Side-chain changes in a minibinder against Arabidopsis 5-MMP

The target is metalloendoproteinase 5-MMP from Arabidopsis thaliana.

Target sequence: YSFFPGKPRWPKRKRDLTYAFAPQNNLTDEVKRVFSRAFTRWAEVTPLNFTRSESILRADIVIGFFSGEHGDGEPFDGAMGTLAHASSPPTGMLHLDGDEDWLISNGEISRRILPVTTVVDLESVAVHEIGHLLGLGHSSVEDAIMFPAISGGDRKVELAKDDIEGIQHLYGGNPNGDGGGSKPSRESQSTGGDS

Starting minibinder: MNDKGSGIRIEIAKVDGKDLFMVNSFYDPRRLKLRKFRRFLREFRKAFPGRVSEFEIDAVEGPDGSQVSSFVVRDVSEEEIRRKAREIYERVRQ

Modelled complex:
């Protein structure tokens, strides 16, 4: 895993982050549920909570789909190539390419090659981009969510060990999920001659 | 590429156990206009036809306008990647 220079992160005392969708996109409930699931995957391994807001002016994170030129100074390059632009903390900007053929799944299938190789799985990209919004850079671990490439028809929505280690380095673990950090449940009397 | 004052810095990481590299391009907005960085990226990816991944999840912006862009390339040496980056940068800066 990696971080952006300076390890930017959301403030330590800010556990509850809000996200909103740009109103001009008129997104379906199905698309909004994709992002809800994607945020939940990061929430499960951190002390963070994510709540959808209707106010783009007050939200910490704003999500929008845009075509071509869209005010960030760089147009998307069409159906292949760059899929999304994200910011590091605390800007809270996520722009997705509205011209991509996005595949929207119900979340039943994880890490499977889809039969149509010209479409891109929206949830897979959403999980990846939320990692950036939280402060993770790209990873050279191929199975990691934060690996910078995805093939058409692929679905990758489950955090790898590399992603979990990286995000927990920034924020710590989920209070309910990080029970001991110990290895197997066998107790040991060794006096830890570690050095 | 000259990291001192160039406005673009390249990091290359080998994907474990494979003939694949992750190539990170770091942009400094104080040294280079964004338009030139974007041209650099387009030409850099095109320098390896058929060897770059089909879809890339890319373009992360920092609070100061800095950016990181990444792509994955196969069947290319680190030395060739750095040579192409330098060649393209020299062409784009002018």
């Amino acid at each position: 895993y990696s971080f952006f220079p300076g390890k930017p992160r959301w403030p330590k005392r800010k556990r509850d982050l809000t996200y909103a969708f740009a109103p001009q996109n008129n997104l379906t409930d199905e698309v909004k549920r994709v992002f809800s699931r994607a945020f939940t995957r990061w929430a499960e391994v951190t002390p963070l909570n994510f709540t959808r807001s209707e106010s783009i002016l007050r939200a910490d994170i704003v999500i929008g789909f845009f075509s071509g030129e869209h005010g960030d100074g760089e147009p998307f390059d069409g159906a292949m190539g760059t899929l999304a632009h994200a910011s590091s903390p605390p800007t809270g900007m996520l722009h997705l390419d509205g011209d991509e053929d996005w595949l929207i799944s119900n979340g039943e299938i994880s890490r499977r090659i889809l039969p149509v190789t010209t479409v891109v799985d929206l949830e897979s990209v959403a999980v990846h981009e939320i990692g950036h919004l939280l402060g993770l850079g790209h990873s050279s671990v191929e199975d990691a969510i934060m690996f910078p490439a995805i093939s058409g028809g692929d679905r990758k929505v489950e955090l790898a060990k590399d992603d979990i280690e990286g995000i927990q380095h920034l924020y710590g673990g989920n209070p309910n999920g990080d029970g001991g950090g110990s290895k197997p449940s066998r107790e040991s009397q060794s006096t830890g001659g570690d050095s | 590429m000259n990291d001192k004052g160039s406005g673009i810095r390249i990091e290359i990481a080998k994907v474990d156990g494979k003939d694949l590299f992750m190539v990170n391009s770091f942009y400094d907005p104080r040294r280079l206009k964004l338009r030139k960085f974007r041209r650099f990226l387009r030409e850099f990816r095109k320098a390896f036809p058929g060897r770059v991944s089909e879809f890339e999840i890319d373009a992360v912006e920092g609070p100061d306008g800095s950016q990181v862009s990444s792509f994955v390339v196969r069947d290319v040496s680190e030395e060739e990647i750095r040579r192409k980056a330098r060649e393209i940068y020299e062409r784009v800066r002018q």

All structures and binding effects described here are computed predictions, and none has been measured in an experiment.

Relative to the starting design, Ser70→His with Val72→Met makes the minibinder a far poorer predicted binder. Originally, binder Ser70 hydrogen-bonds to target His138, while Val72 on the same strand rests against target Phe147, Pro148 and Ala149. Larger side chains may crowd this patch, but the variant cannot be placed reliably on the target.

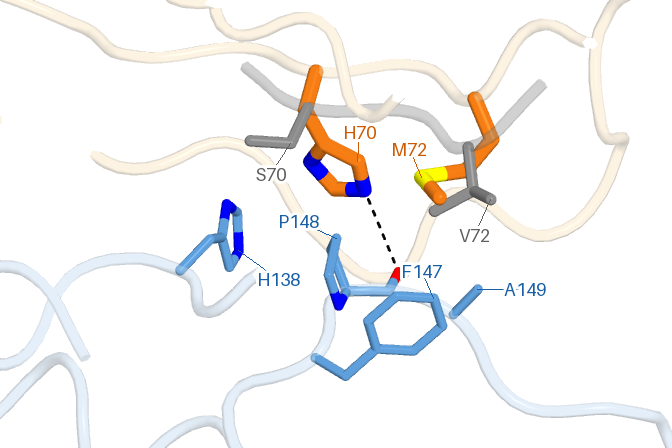
Ser70→His and Val72→Met beside target His138, Phe147 and Pro148, with old side chains gray, new ones orange and target residues blue. Throughout, dashed lines are the polar contacts of just the one model drawn; the text goes by what most predictions agree on, which may be fewer bonds.

The affinity of the Met22→His, Glu61→Phe variant is estimated to be far lower than that of the starting design. Binder Met22 normally lies against target residues 138 to 140 and Pro148, and the Glu61 backbone pairs with target Ala86 and Ser88. No dependable complex emerges, so the loss cannot be assigned to either mutation.

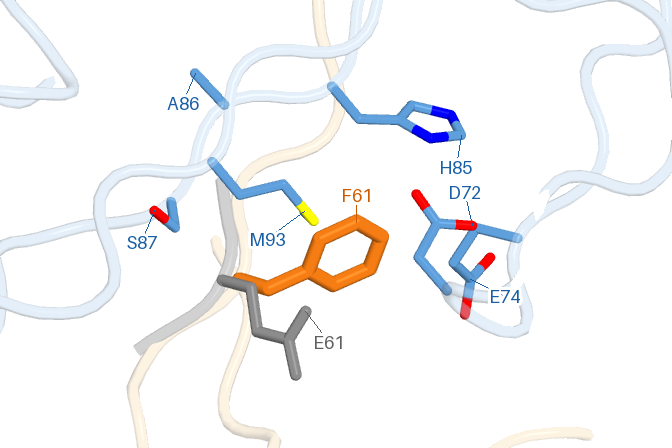
Glu61→Phe near target His85, Ala86 and Ser87.

Under Ile57→Asn and Val60→Leu, predicted binding is preserved. In the binder loop, Asn57 trades contacts with target His128 and Ile150 for hydrogen bonds to the target backbone at Leu83, Pro148 and Ala149, which may compensate. Leu60 keeps valine's target neighbours, Phe4, Ser87 and His132, and adds Ala86. The starting design stays.

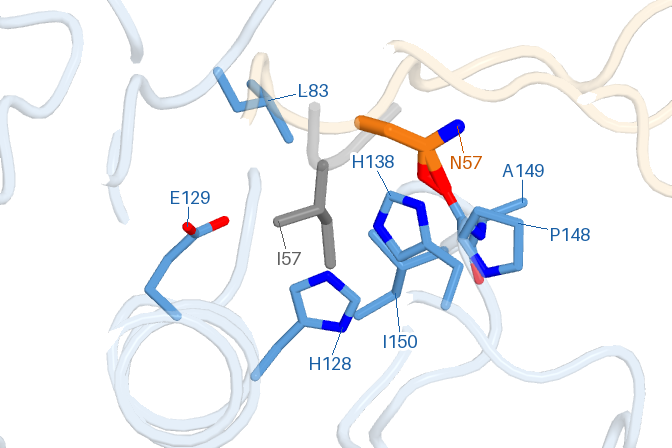
Ile57→Asn among target Leu83, His128, Pro148 and Ala149.

For the Phe55→Tyr, Ile57→Pro variant, the modelled interface binds about as well as before. Tyr55 stays against target Val120 and Ile150 and hydrogen-bonds to the backbone of target residues 117 to 119. Pro57, which has no backbone NH to donate, loses the bond to target Pro148 and only grazes the surface. Gain and loss may cancel, and neither mutation is kept.

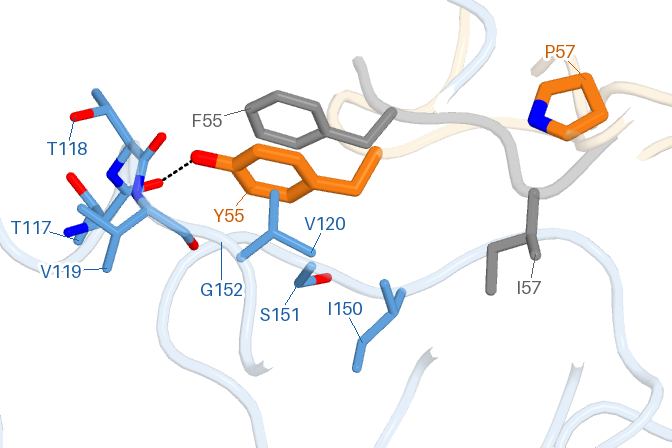
Phe55→Tyr and Ile57→Pro with target Thr117, Val120 and Ile150.

Compared with the starting design, Glu56→Leu yields a better predicted binder. Glu56 makes backbone hydrogen bonds with target Gly81 and Leu83, whereas Leu56 settles against target Leu83, Val125 and His128. An uncharged, greasy side chain plausibly suits this largely nonpolar patch. The variant becomes the best design so far.

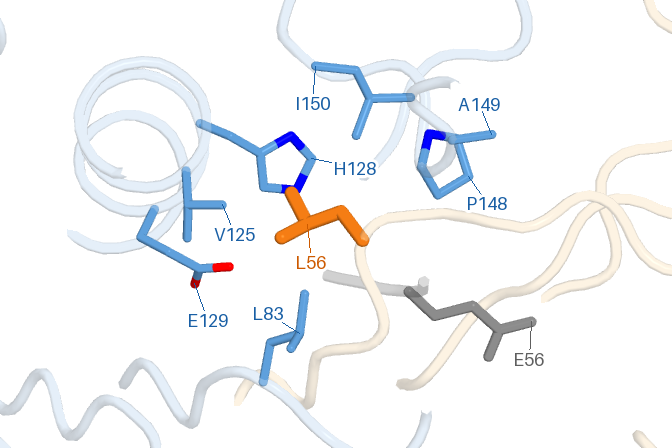
Glu56→Leu beside target Leu83, Val125 and His128.

With Val15→Pro and Ser70→Phe, estimated affinity falls far below that of the best design so far. Binder Val15 had touched target Phe147, and Ser70 had bonded to target His138. Proline restricts a loop, and phenylalanine adds bulk while removing a hydroxyl. Either could matter, but the new binding geometry is too uncertain to tell.

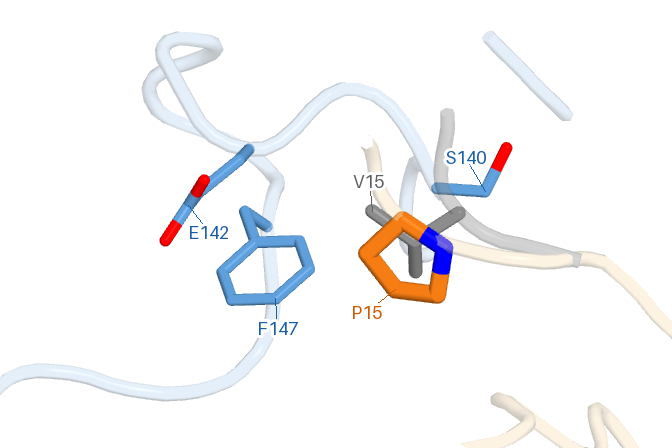
Val15→Pro near target Ser140, Glu142 and Phe147.

Binding under Arg38→Tyr and Gly62→Leu is predicted to improve. On the binder's first helix, Tyr38 replaces a salt bridge to target Glu74 with a hydrogen bond. Leu62 meets target Phe4 and Pro5, nonpolar surface that glycine left mostly uncovered. The two effects cannot be separated here, and both mutations are carried forward.

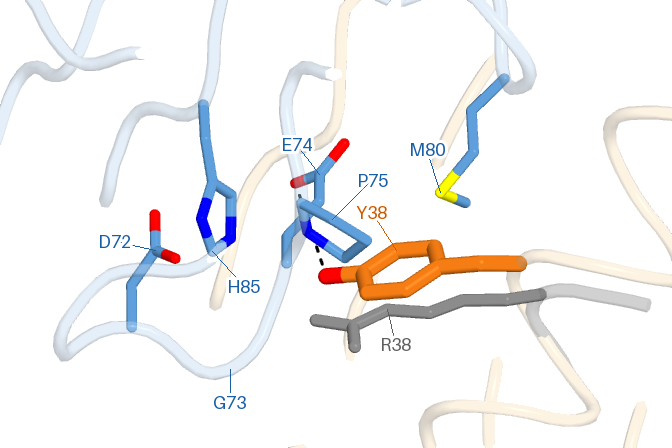
Arg38→Tyr beside target Gly73, Glu74 and Met80.

For the Ala59→Ile variant, the computed interface binds much like that of the best design so far. The binder strand keeps its backbone hydrogen bonds to target Ala84 and Ala86. Isoleucine also reaches target Thr82 and His85, but this brings no evident benefit and the variant is set aside.

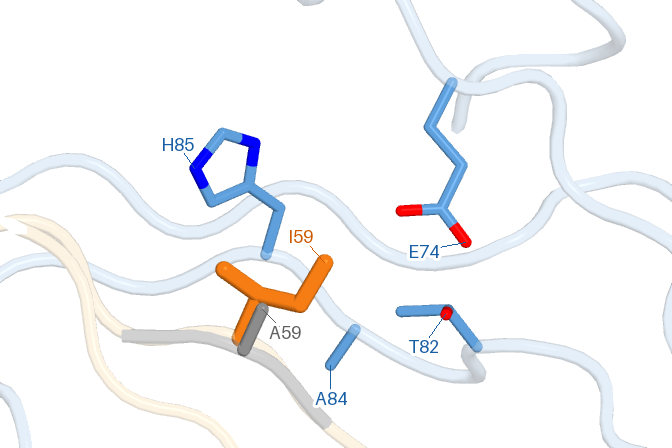
Ala59→Ile next to target Thr82, Ala84 and His85.

Relative to the best design so far, Phe55→Arg with Asp64→Thr gives an equivalent predicted binder. Arg55 retains contact with target Ile150 and Gly152 and bonds to the backbone of target Thr117 and Val119, so its long side chain may stand in for the ring. Binder position 64 has no lasting contact in either form. Neither mutation is kept.

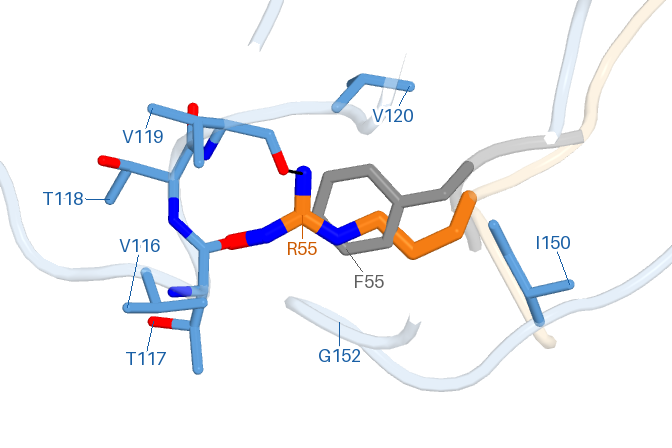
Phe55→Arg among target Thr117, Val119, Ile150 and Gly152.

The Ala59→Ile, Ser69→Lys variant has a higher estimated affinity than the best design so far. Lys69 hydrogen-bonds to target Thr82, where serine had no steady partner, and Ile59 keeps the backbone pairing. Since Ala59→Ile alone made little difference, the gain probably comes from Lys69, by itself or together with Ile59. Elsewhere, binder Leu41 and Arg45 meet target Met80, while binder Leu56 leaves target Val125 and His128. Both mutations are carried forward.

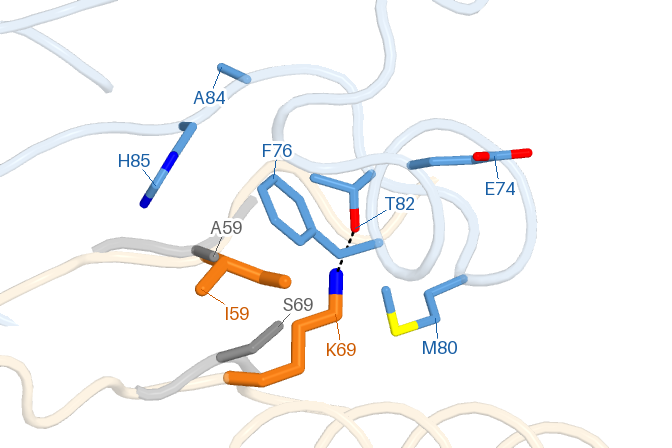
Ala59→Ile and Ser69→Lys with target Met80, Thr82 and His85.

Under Phe55→Lys and Leu62→Gly, modelled binding is preserved. Lys55 stays against target Val120 and Ile150 and forms a salt bridge with target Glu100, while Gly62 gives up target Phe4 and Pro5. The charge pair may offset that loss, or Leu62 may contribute little. The best design so far is unchanged.

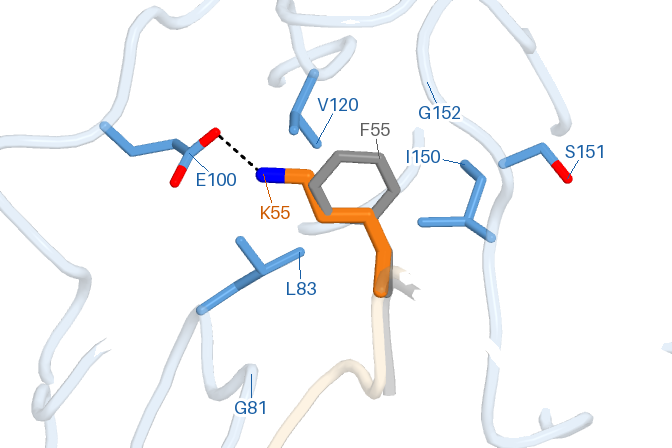
Phe55→Lys near target Glu100, Val120 and Ile150.

With the reversal Leu56→Glu, the interface is expected to bind no differently. Both residues make the same backbone hydrogen bond to target Gly81. Leucine has already left the nonpolar patch in this design, which may explain why its earlier advantage disappears: a mutation's value can depend on the rest of the sequence. Leu56 stays.

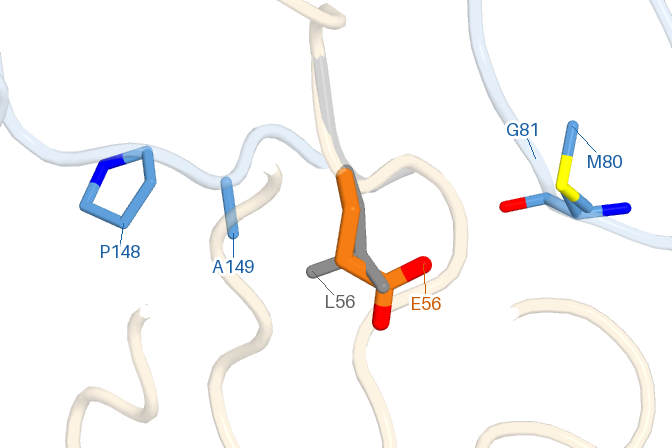
Leu56→Glu beside target Met80, Gly81 and Pro148.

Against the best design so far, Tyr38→Trp with Leu62→Gln makes a comparable predicted binder. Tyr38 now lies on target Met80, whereas Trp38 spreads over target Gly73 through Phe76. Gln62 only brushes target Phe4 and Pro5. The broader ring may make up for the lost leucine contacts, and neither mutation is adopted.

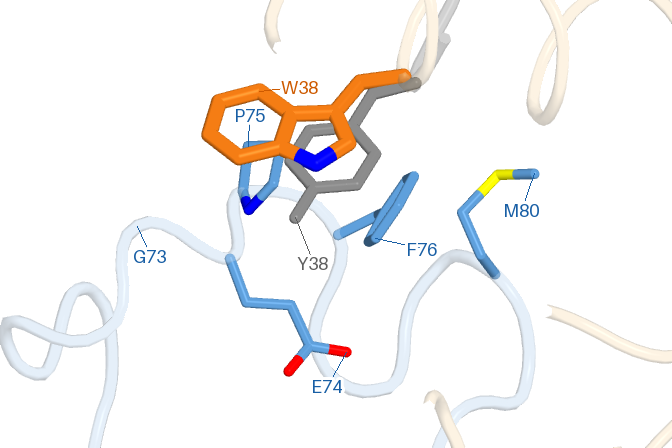
Tyr38→Trp with target Glu74, Pro75, Phe76 and Met80.

The Arg42→Phe variant's affinity is estimated to be close to that of the best design so far. Arg42 touches target Ala79 and Met80, and Phe42 touches target Pro75, Phe76 and Met80. A ring suits these nonpolar partners, but binder Tyr38 and Leu41 lose their hold on Met80, suggesting that contact is merely redistributed. Arg42 stays.

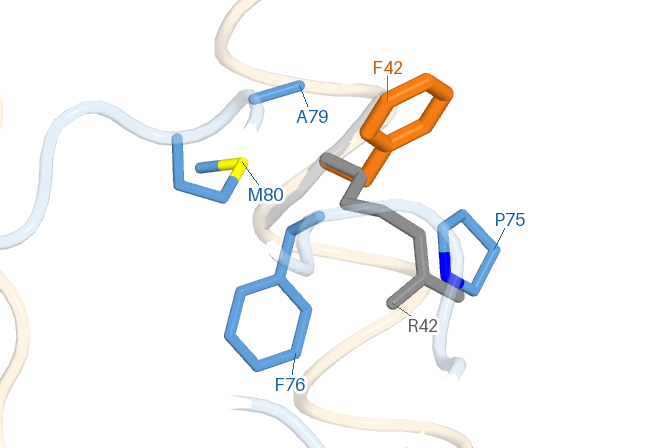
Arg42→Phe near target Pro75, Phe76 and Met80.

Under Lys18→Asn and Ser70→His, predicted binding is severely impaired. Short, neutral Asn18 loses the salt bridge to target Glu142. His70 still bonds to target His138 and touches Pro148, but binder Met22 loses contact with that histidine. Lost charge pairing and crowding may both contribute.

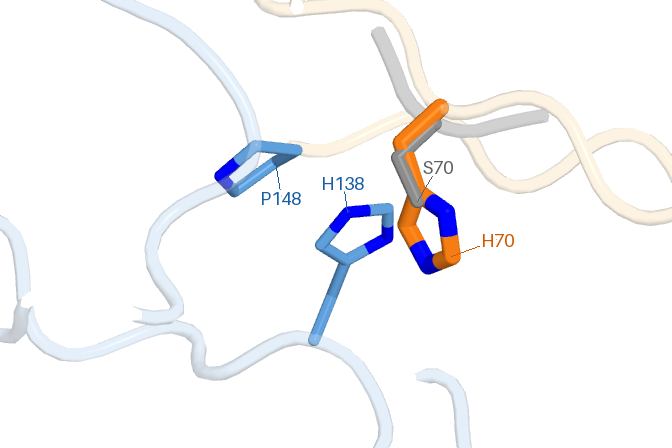
Ser70→His beside target His138 and Pro148.

For the Leu56→Lys, Leu62→Trp variant, the modelled interface binds far worse. Where Leu56 bonded to target Gly81, Lys56 reaches in among target Ser124, Val125, His128 and Ile150, and binder Phe55 loses its backbone bond to Ile150. Trp62 keeps leucine's partners. Burying a charge is a plausible cost, although tryptophan's bulk cannot be ruled out.

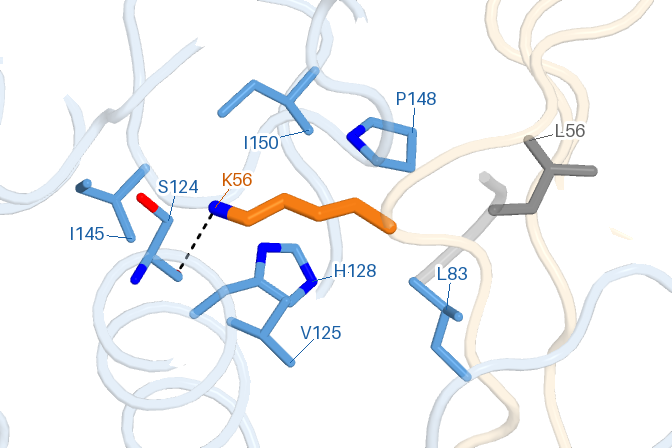
Leu56→Lys among target Ser124, Val125 and His128, with the old binder laid onto the new pose.

Relative to the best design so far, Arg45→Ile with Glu61→Gln produces an equivalent predicted binder. Ile45 keeps contact with target Met80 but loses the hydrogen bond to the backbone of target Ala79. Gln61 loses a bond to target His85 while retaining the backbone pairing with Ala86 and Ser88. The lost bonds appear dispensable, or are offset by new ones to target Glu74. Neither mutation is kept.

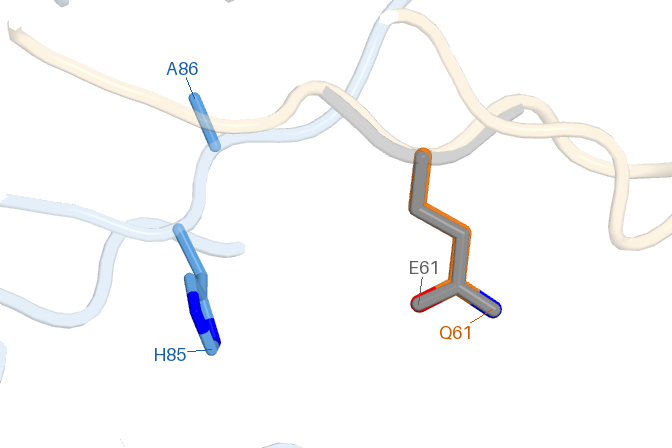
Glu61→Gln next to target His85 and Ala86.

The Arg45→Trp, Val72→Met variant's estimated affinity is slightly lower than that of the best design so far. Trp45 covers target Ala79 and Met80 without arginine's hydrogen bond, and Met72 holds target Phe147 and Pro148 but loses Ala149. So mild a loss suggests that Ser70→His was the larger problem when paired with Val72→Met, though the surrounding sequence differs.

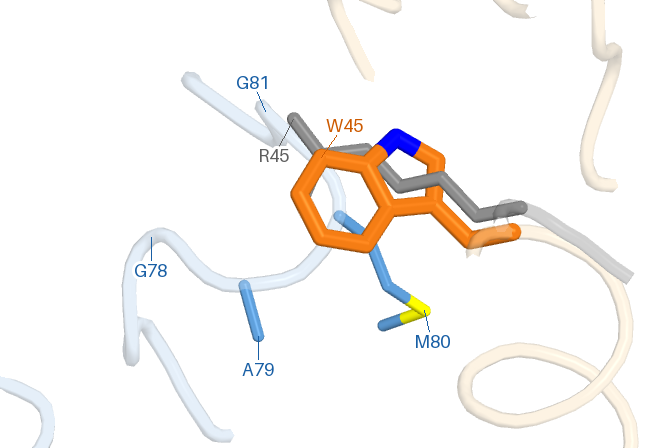
Arg45→Trp beside target Ala79 and Met80.

Binding under Val15→Pro and Met22→His is predicted to be impaired. Pro15 touches target Ser140 in place of Phe147. His22 keeps most of methionine's neighbours and hydrogen-bonds to target Ser140. That bond apparently does not repay the lost Phe147 contact or the placement of a polar ring against target Pro148, and both mutations are discarded.

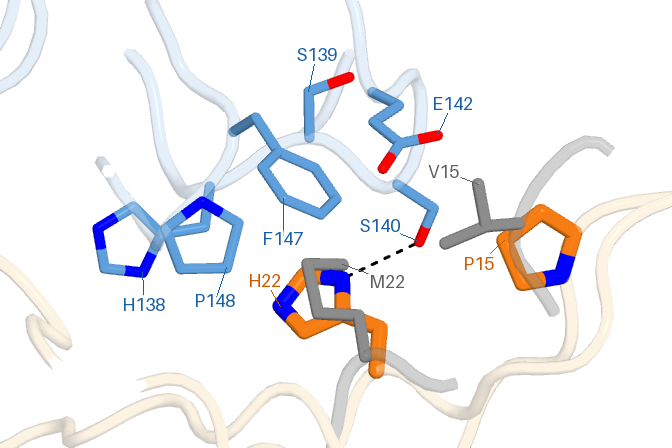
Met22→His and Val15→Pro with target His138, Ser140, Phe147 and Pro148.

The best design overall carries Arg38→Tyr, Glu56→Leu, Ala59→Ile, Gly62→Leu and Ser69→Lys. It is predicted to bind far better than the starting design, and its interface is modelled with confidence.

Final sequence: MNDKGSGIRIEIAKVDGKDLFMVNSFYDPRRLKLRKFYRFLREFRKAFPGRVSEFLIDIVELPDGSQVKSFVVRDVSEEEIRRKAREIYERVRQ

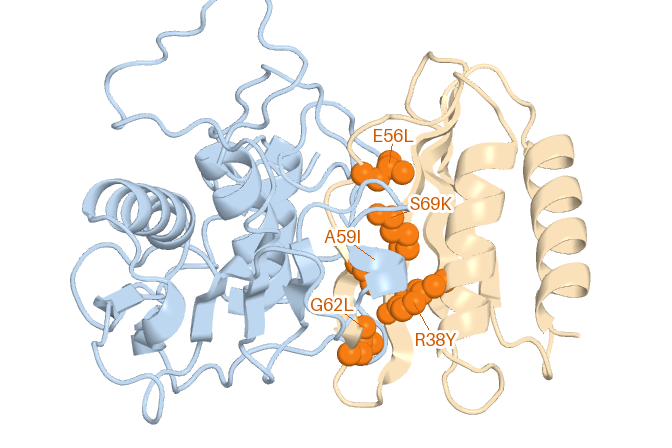
The final complex, with the target pale blue, the binder pale orange and side chains that differ from the start as orange spheres.

The predictions favor a binder whose residues 55 to 62 run along the target, making backbone hydrogen bonds to target Gly81, Leu83, Ala84, Ala86 and Ser88. Within this stretch, binder Asp58 bonds to target His128, His132 and His138, although no variant tests it. Nonpolar residues at binder positions 60 and 62 suit the surface around target Phe4, but Leu62 can be replaced in some combinations. Position 55 accepts aromatic or long basic side chains that reach target Ile150. Leucine at 56 appears to help when it reaches target Val125 and His128.

On one flank, the predictions favor Lys69 bonding to target Thr82, alongside Ile59, with binder helix positions 38, 41, 42 and 45 covering target Met80. That helix tolerates several large side chains. The other flank seems less forgiving and is best served by a small Ser70 at target His138, nonpolar Val15, Met22 and Val72 around target Phe147 and Pro148, and a positive Lys18 opposite target Glu142. Bulky rings at binder position 70 are the clearest thing to avoid. Pro15, Asn18, His22, Lys56, Phe61 and Trp62 also accompany weaker predicted binding, though each appears only alongside another mutation.